# Tuning an antibody Fv against a halobacterial UspA domain

The target is a UspA domain-containing protein from Halobacteria, and the sequence here may cover just one domain. The binding site combines acidic patches with a helix face and a neighbouring loop and strand rich in small residues.

Target: MIVAAVGESDRSEQVVAEADALADAFDEETHVVHVLSPMEARKIEQNATESSTMELDDDPDDGEGAAQKIAAAATVGSGATPVGLVGKASERIIAYADEHDARYVVVGKRKRSPTGKAVFGSVTQSVLLNADQPVLSVM

Starting Fv: VH: QVQLVQSGAEVKKPGASVKVSCKAFGYTSTNDAMHWVRQAPGQGLEWVGWILIGSGYTRYAQKFQGRVTMTRDTSISTAYMELSRLRSDDTAVYYCARSNDYSYPTLYSWGQGTMVTVSS VL: DIQMTQSPSSVSASVGDRVTIACQASQYIRSFLNWYQQRPGKAPQLLIYKASNLQSGVPSRFSGSGSGTDFTLTINSLQPEDFATYYCQQYKDQPLTFGGGTKLEIK

In silico complex, binder last:
């Protein structure tokens, strides 16, 4: 399978598109992964409790559910699997890729700096340095 | 393994609504999905839509958009499908079916089905 | 939507026969196809996933093959319990769509 890490940059559409192209080429599936920090997950869980509704609604119950919803939004028009995780983004992405024997991990780059240099986010940089799989970085 | 147990048969008049429940027993995960598939008498299978258990995110087949609502209550491991403005051609067995994050579109466990009869 | 066409719509065969069921997609779906068996009065059951992989507990007399648009389910040495309707299902795109079914009747 191919891991597409979304929400770490403004490149989510391009990340999913490139991951789908790899998956098509290798006859494999795409998993679109989004990771929320423990702090973000806690805020979401607190807000859900404070809403004090007894109704089932579109709002996620916990941080993993909220992360999955963000991943699912990036899968529109694709057969990709949306996955939500909570934790340190680079660590959870790498662990997920290892657990599912991913062929590639696809990540996005940040915009070019005012000097025209490509700028990596901290999550992208950590995945590039620490993943055991080939990593495709999308500009 | 997960087992899925659905609510009992329903008889409805045209214009009414029906809400079918599907309770999961055994292993569950927030990254699972619950699908709904229907089968009219003597006919094939038709996908209605799905709900992601963790997020509550839904996707419906265009044919049902605006008439179907899928929800879940994770505290009791139960998913629901509500179909409104019922017509006679909605008469079918409605199945819930579960998938996981190895392959969301692969329906590896199915409920027993709920017969919904729409007649005047 | 991707249309799935199954043939034949029904087939009668004897115990021990080899039966082949075809499924054709209206567009390229790679190997993203599942097969289900539905016995009379029962819910469908997953038989084969991703065109050719047997689900756990499925007898080895069942096999799946194909990619792209043309897929085949084969039952070698038909048994009485194989009397059922068989459905293919594509998952390249949503909505998920099923073939019209092939009813297998035992003579």
């Amino acid at each position: 399978m191919i891991v597409a890490a979304v929400g770490e940059s403004d490149r989510s559409e391009q990340v999913v598109a490139e991951a789908d192209a790899l998956a098509d080429a290798f006859d494999e599936e795409t998993h679109v992964v989004h990771v929320l920090s423990p702090m973000e997950a806690r805020k979401i869980e607190q807000n859900a409790t404070e809403s004090s509704t007894m109704e089932l609604d579109d709002d996620p119950d916990d941080g993993e559910g909220a992360a999955q919803k963000i991943a699912a939004a990036a899968t529109v028009g694709s057969g990709a699997t949306p996955v939500g995780l909570v934790g340190k983004a680079s660590e959870r992405i790498i662990a997920y890729a290892d657990e599912h024997d991913a062929r590639y991990v696809v990540v996005g780059k940040r915009k070019r700096s005012p000097t025209g240099k490509a700028v990596f986010g901290s999550v992208t940089q950590s995945v590039l340095l620490n993943a055991d799989q080939p990593v495709l970085s999308v500009m | 393994q997960v087992q899925l147990v659905q609510s009992g048969a329903e008889v409805k008049k045209p214009g009414a609504s029906v809400k079918v429940s599907c309770k999961a027993f055994g292993y569950t995960s927030t990254n699972d999905a619950m699908h709904w598939v229907r089968q009219a008498p003597g006919q094939g299978l038709e996908w209605v839509g799905w709900i992601l258990i963790g997020s509550g995110y839904t996707r419906y087949a265009q044919k049902f958009q605006g008439r179907v609502t899928m929800t879940r209550d994770t505290s009791i491991s139960t998913a629901y499908m509500e179909l409104s403005r019922l017509r006679s051609d909605d008469t079918a067995v409605y199945y819930c079916a579960r998938s996981n994050d190895y392959s969301y579109p692969t329906l590896y466990s199915w409920g027993q089905g709920t017969m919904v009869t729409v007649s005047s | 939507d991707i249309q799935m066409t199954q043939s034949p719509s029904s087939v009668s065969a004897s115990v021990g026969d080899r039966v082949t069921i075809a499924c054709q997609a209206s567009q390229y779906i790679r190997s993203f196809l599942n097969w289900y068996q539905q016995r009379p009065g029962k819910a469908p059951q997953l038989l084969i996933y991703k065109a050719s992989n047997l689900q756990s507990g499925v007898p080895s007399r069942f096999s799946g093959s194909g990619s792209g648009t043309d897929f085949t389910l084969t039952i070698n040495s038909l048994q009485p319990e194989d009397f059922a309707t068989y459905y293919c299902q594509q998952y390249k795109d949503q909505p998920l769509t099923f073939g019209g079914g092939t009813k297998l009747e035992i003579k």

Binder residues carry HC (heavy chain) or LC (light chain), and unprefixed residues are the target's. Numbering runs sequentially along each chain. All structures and binding outcomes are computed predictions, not measurements. The starting Fv serves as the current lead until a variant outranks it.

## HC Asn31Ser, Ser55Gly and Tyr104Ile

All three original residues hydrogen-bond to Gln68. HC Asn31 also bonds to the Gly84 backbone, HC Ser55 lies against the helix, and HC Tyr104 rests on Thr81 and Pro82.

The changes yield a binder predicted to grip less firmly than the current lead. No reliable pose emerges. Lost bonds to Gln68 may contribute, but no single change can be blamed.

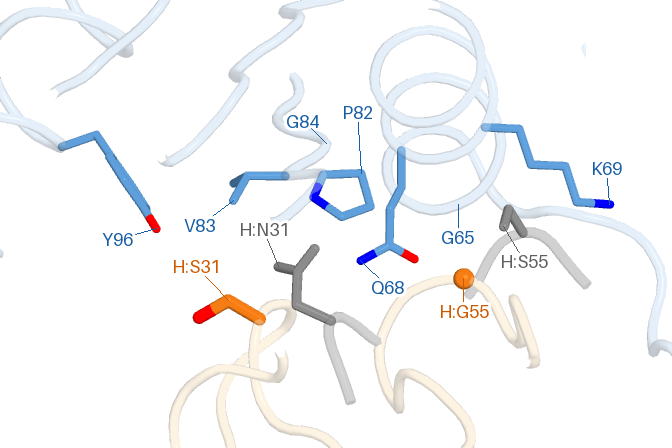
HC Ser55Gly and Asn31Ser near Gly65, Gln68 and Gly84, with old side chains gray, new ones orange and target residues blue. Only one of the repeated predictions is pictured each time, with dashes for its possible hydrogen bonds; a bond that most other predictions lack is treated as absent in the text.

## HC Ser55Arg and Ser103Arg, LC Tyr28Arg

HC Ser55 sits against Gly65, Gln68 and Lys69. HC Ser103 only grazes Glu29, as LC Tyr28 does Asp24.

Should these changes be made, recognition is predicted to deteriorate. The pose is uncertain, but arginine may be too large for HC position 55, even on an acidic target.

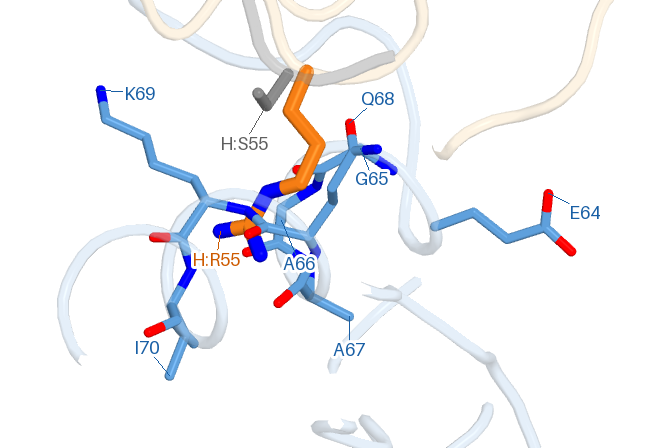
HC Ser55Arg overlaid on the lead's pose, near Gly65, Gln68 and Lys69.

## HC Gly54Val and Ser55Thr, LC Phe32Asn

HC Gly54 skims Pro60, Asp61, Gly65 and Gln68, beside HC Ser55 on the helix. LC Phe32 leans on Glu28 and Glu29.

In this variant, the modelled interaction is disfavoured. No dependable contacts can be read, though two adjacent beta-branched side chains might crowd the helix.

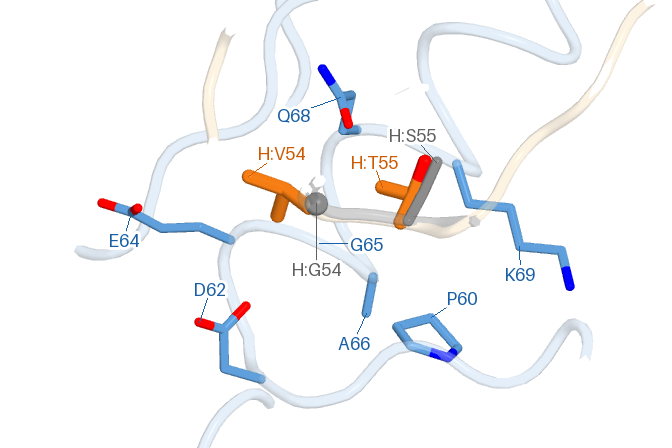
HC Ser55Thr and Gly54Val overlaid on the lead's pose, near Pro60, Gly65 and Gln68.

## HC Gly54Ile, Tyr57Asn and Tyr104Val

HC Gly54 makes only glancing contacts. HC Tyr57 covers Ala72, while HC Tyr104 spans Gln68, Thr81 and Pro82.

The computed reading is a probable loss in affinity. The binder has no well-defined placement, and shrinking both tyrosines plausibly removes useful packing.

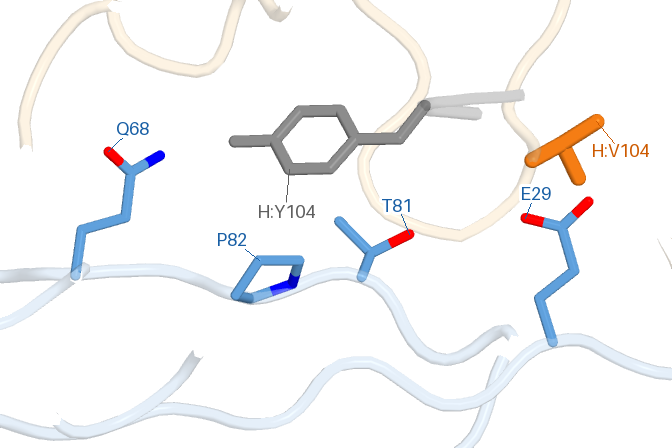
HC Tyr104Val overlaid on the lead's pose, near Gln68, Thr81 and Pro82.

## HC Pro105Asn, LC Phe32Leu

HC Pro105, in CDR-H3, has no lasting target contact. LC Phe32, in CDR-L1, lies against Glu28 and Glu29.

This pair is expected to strengthen the complex greatly, and the variant becomes the current lead. HC Asn105 hydrogen-bonds to the Gly79 backbone, and LC Leu32 stays on Glu29. LC Tyr28 now engages Asp24 and LC Lys92 pairs backbones with Gly79, although HC Thr30 and HC Asn31 lose their hydrogen bonds. The new amide and smaller leucine may let the Fv settle toward the Gly79 loop, but their shares cannot be separated.

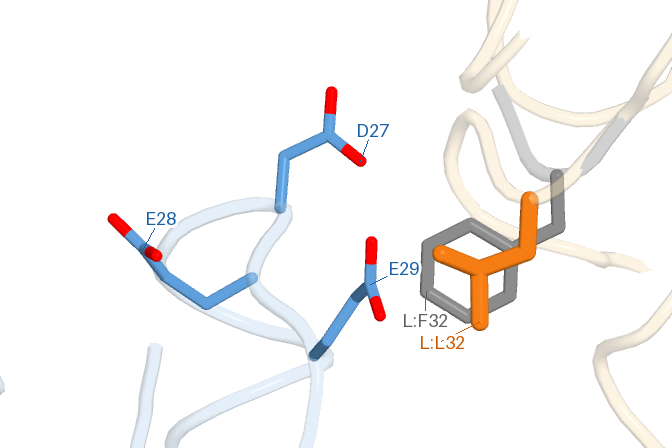
LC Phe32Leu beside Asp27, Glu28 and Glu29.

## HC Asn31Ser, LC Arg30His and Lys50Tyr

HC Asn31 and LC Lys50 touch the target only lightly in this lead. LC Arg30 forms salt bridges with Asp20 and Asp24 and bonds to the Asp20 and Glu28 backbones.

The resulting binder is predicted to grip far less firmly. No trustworthy pose is found, and the loss of arginine's network is the likeliest cause.

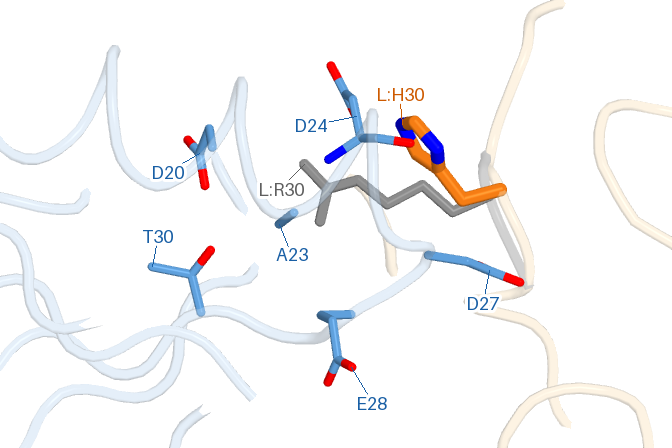
LC Arg30His overlaid on the lead's pose, near Asp20, Asp24 and Glu28.

## LC Arg30His and Ser31Glu

LC Arg30 bridges Asp20 and Asp24, while LC Ser31 hydrogen-bonds to Asp27 through both backbone and side chain.

Should both change, predicted recognition deteriorates sharply. The binder adopts a different pose, with LC His30 on Ala73 and LC Glu31 lacking a stable partner. Removing a positive charge and adding a negative one probably drives CDR-L1 off the acidic patch.

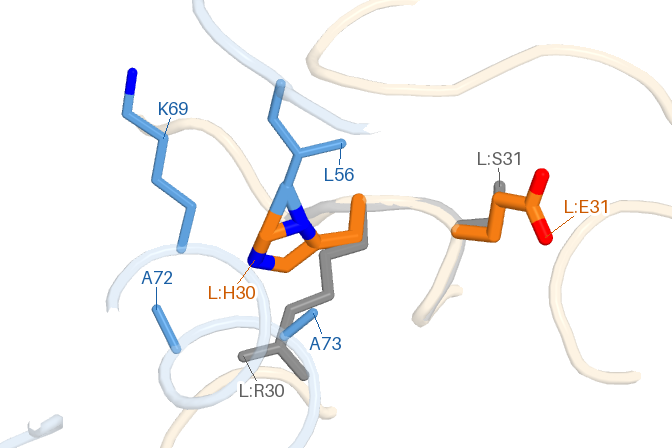
LC Arg30His and Ser31Glu near Lys69, Ala72 and Ala73, with the old binder overlaid on the new pose.

## LC Arg30Leu

Besides making polar bonds, LC Arg30 lies along Ala23, Asp24 and Asp27.

Under this single change, the computed interaction is strongly disfavoured. The pose is unresolved, but the effect is isolated to this position. Leucine offers hydrocarbon surface without charge or side-chain donors, which suggests that packing alone is insufficient here.

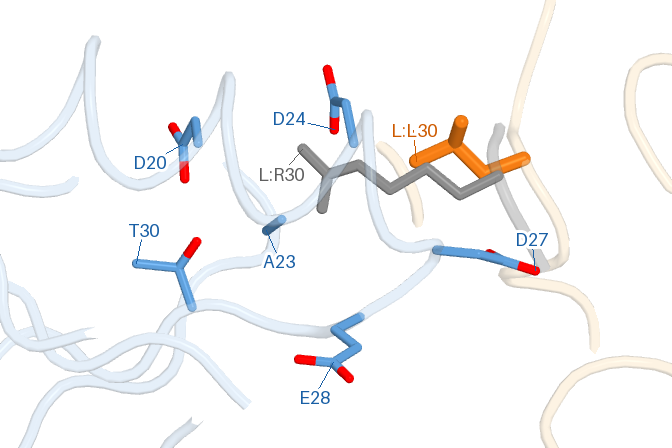
LC Arg30Leu among Asp20, Ala23, Asp24 and Asp27.

## HC Tyr104Leu

HC Tyr104 rests on Thr81 and Pro82 and hydrogen-bonds to Gln68 and the Pro82 backbone.

The prediction here is a probable gain in affinity, making this the current lead. HC Leu104 keeps the packing without either bond. Among other shifts, HC Tyr57 reaches Lys69 and LC Ser67 bonds to Asp27, while HC Arg59 releases Thr75.

Nonpolar fit seems to matter more here than the hydroxyl. Beta-branched isoleucine and valine may fit less well, but both came with other changes.

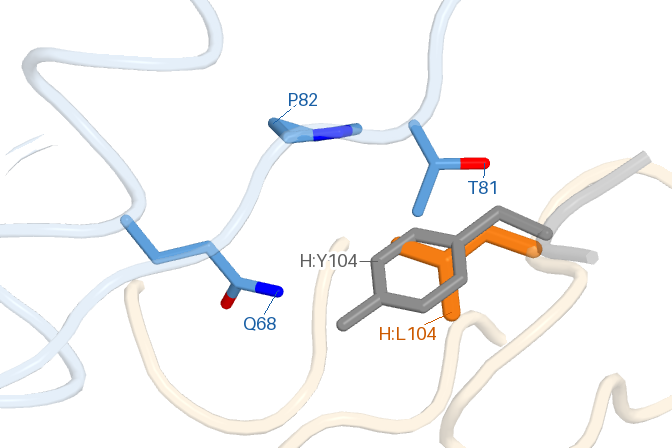
HC Tyr104Leu beside Gln68, Thr81 and Pro82.

## HC Tyr57Trp and Asn105Asp, LC Leu32Phe

HC Tyr57 covers Lys69 and Ala72, HC Asn105 bonds to Gly79, and LC Leu32 contacts Glu29.

These changes are expected to weaken the complex severely. No clear pose results. Aspartate lacks asparagine's donor group, and the two bulkier aromatics may also fit poorly.

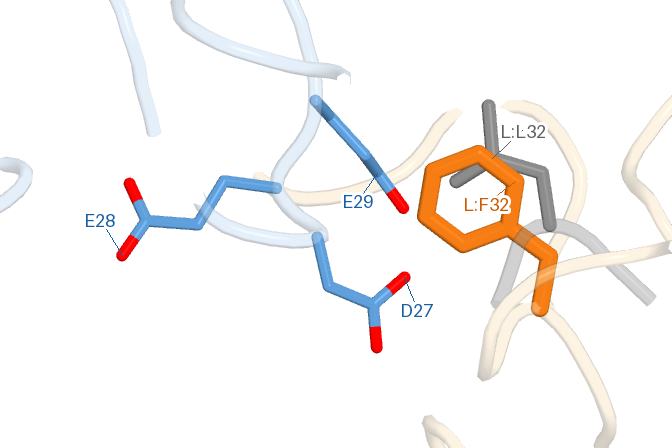
LC Leu32Phe beside Asp27, Glu28 and Glu29.

## HC Asn105Glu

HC Asn105 links CDR-H3 to the Gly79 backbone.

Glutamate yields a binder modelled to grip much less firmly. It merely brushes Ser78 and Gly79, and packing is lost at HC Trp50, HC Tyr57 and HC Tyr102, though hydrogen bonds appear elsewhere. Like aspartate, it cannot donate to a backbone carbonyl and brings negative charge to an acidic target, which could explain both results.

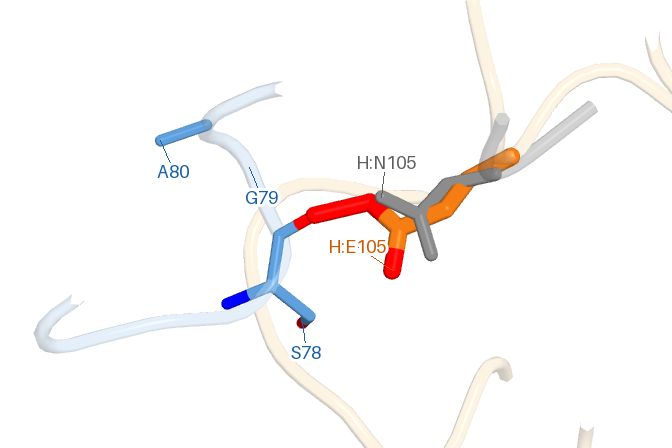
HC Asn105Glu beside Ser78, Gly79 and Ala80.

## LC Asp93Asn

LC Asp93, in CDR-L3, skirts Gly77, Ser78 and Gly79.

Should this change be made, predicted recognition continues essentially unaltered, so the current lead stays. Asparagine is equally peripheral, suggesting that charge matters little here. New bonds elsewhere, including a salt bridge from LC Lys92 to Asp24, bring no evident benefit.

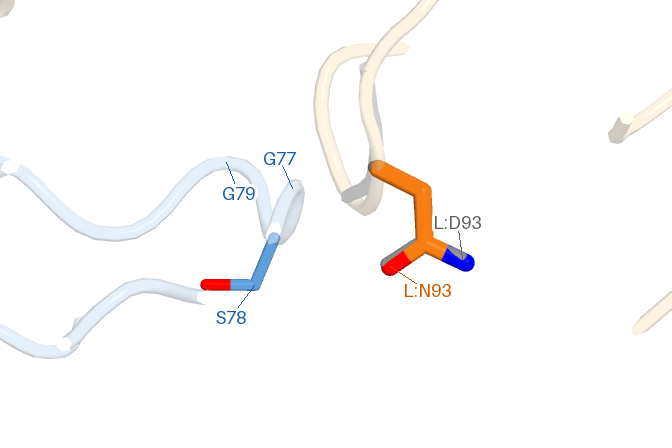
LC Asp93Asn beside Gly77, Ser78 and Gly79.

## HC Gly54Arg, LC Asp93Glu and Gln94Glu

HC Gly54, in CDR-H2, grazes Asp61, Gly65 and Gln68. LC Asp93 sits at the rim, and LC Gln94 pairs backbones with Gly77.

In this variant, the modelled interaction is favoured, and all three changes enter the current lead. HC Arg54 forms salt bridges with Asp62 and Glu64. LC Glu93 remains peripheral, while LC Glu94 keeps the backbone bond and also rests against Gly77. HC Arg59 gains bonds to Ala72 and Thr75.

The salt bridges, which valine and isoleucine could not supply, are a plausible explanation, though arginine is never tested alone.

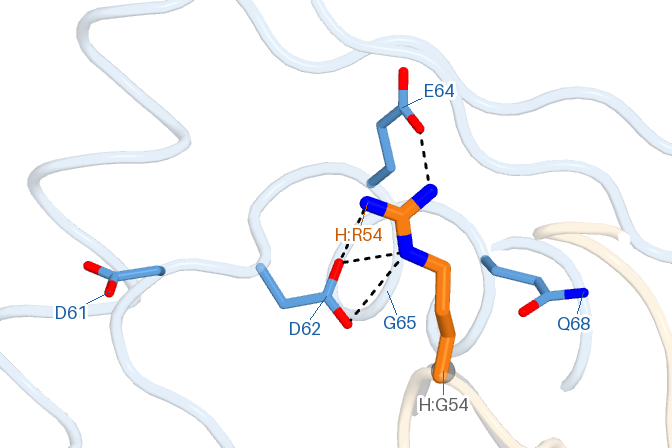
HC Gly54Arg near Asp61, Asp62 and Glu64.

## HC Leu52Val, Arg54Gly and Asn105Asp

HC Leu52 lies against Gln68, HC Arg54 pairs with Asp62 and Glu64, and HC Asn105 bonds to Gly79.

This set is expected to weaken the complex greatly and is not kept. No convincing pose remains. Losing the salt bridges and the amide donor together probably contributes.

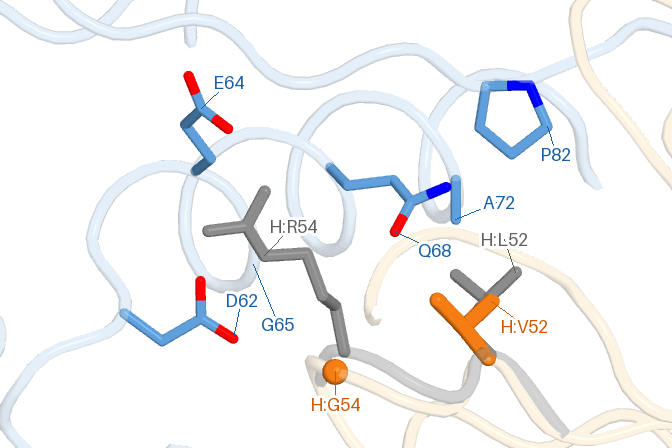
HC Arg54Gly and Leu52Val overlaid on the lead's pose, near Asp62, Glu64 and Gln68.

## The final design

The best design carries HC Gly54Arg, Tyr104Leu and Pro105Asn with LC Phe32Leu, Asp93Glu and Gln94Glu. It is predicted to bind far better than the start, with a confidently modelled interface.

Final Fv: VH: QVQLVQSGAEVKKPGASVKVSCKAFGYTSTNDAMHWVRQAPGQGLEWVGWILIRSGYTRYAQKFQGRVTMTRDTSISTAYMELSRLRSDDTAVYYCARSNDYSLNTLYSWGQGTMVTVSS VL: DIQMTQSPSSVSASVGDRVTIACQASQYIRSLLNWYQQRPGKAPQLLIYKASNLQSGVPSRFSGSGSGTDFTLTINSLQPEDFATYYCQQYKEEPLTFGGGTKLEIK

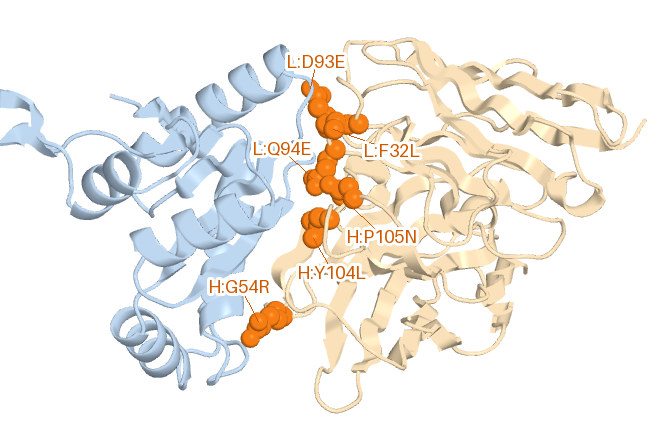
The final complex, with the target pale blue, the binder pale orange and side chains that differ from the start as orange spheres.

## What this target wants

The predictions favour arginine facing each acidic patch: at LC position 30 for Asp20 and Asp24 and, less certainly, at HC position 54 for Asp62 and Glu64. In CDR-H3 they favour HC Leu104 against Thr81 and Pro82, and the neutral amide of HC Asn105 at the Gly79 backbone. Grouped changes also suggest keeping a small HC Ser55 and an aromatic HC Tyr57 on the helix, LC Ser31 bonded to Asp27, and LC Leu32 against Glu29.

They disfavour replacing LC Arg30 with leucine or histidine, and placing an acid at HC position 105 or, probably, LC position 31. Extra bulk at HC position 55 also looks risky. Acids appear tolerated at LC positions 93 and 94, which face an uncharged loop.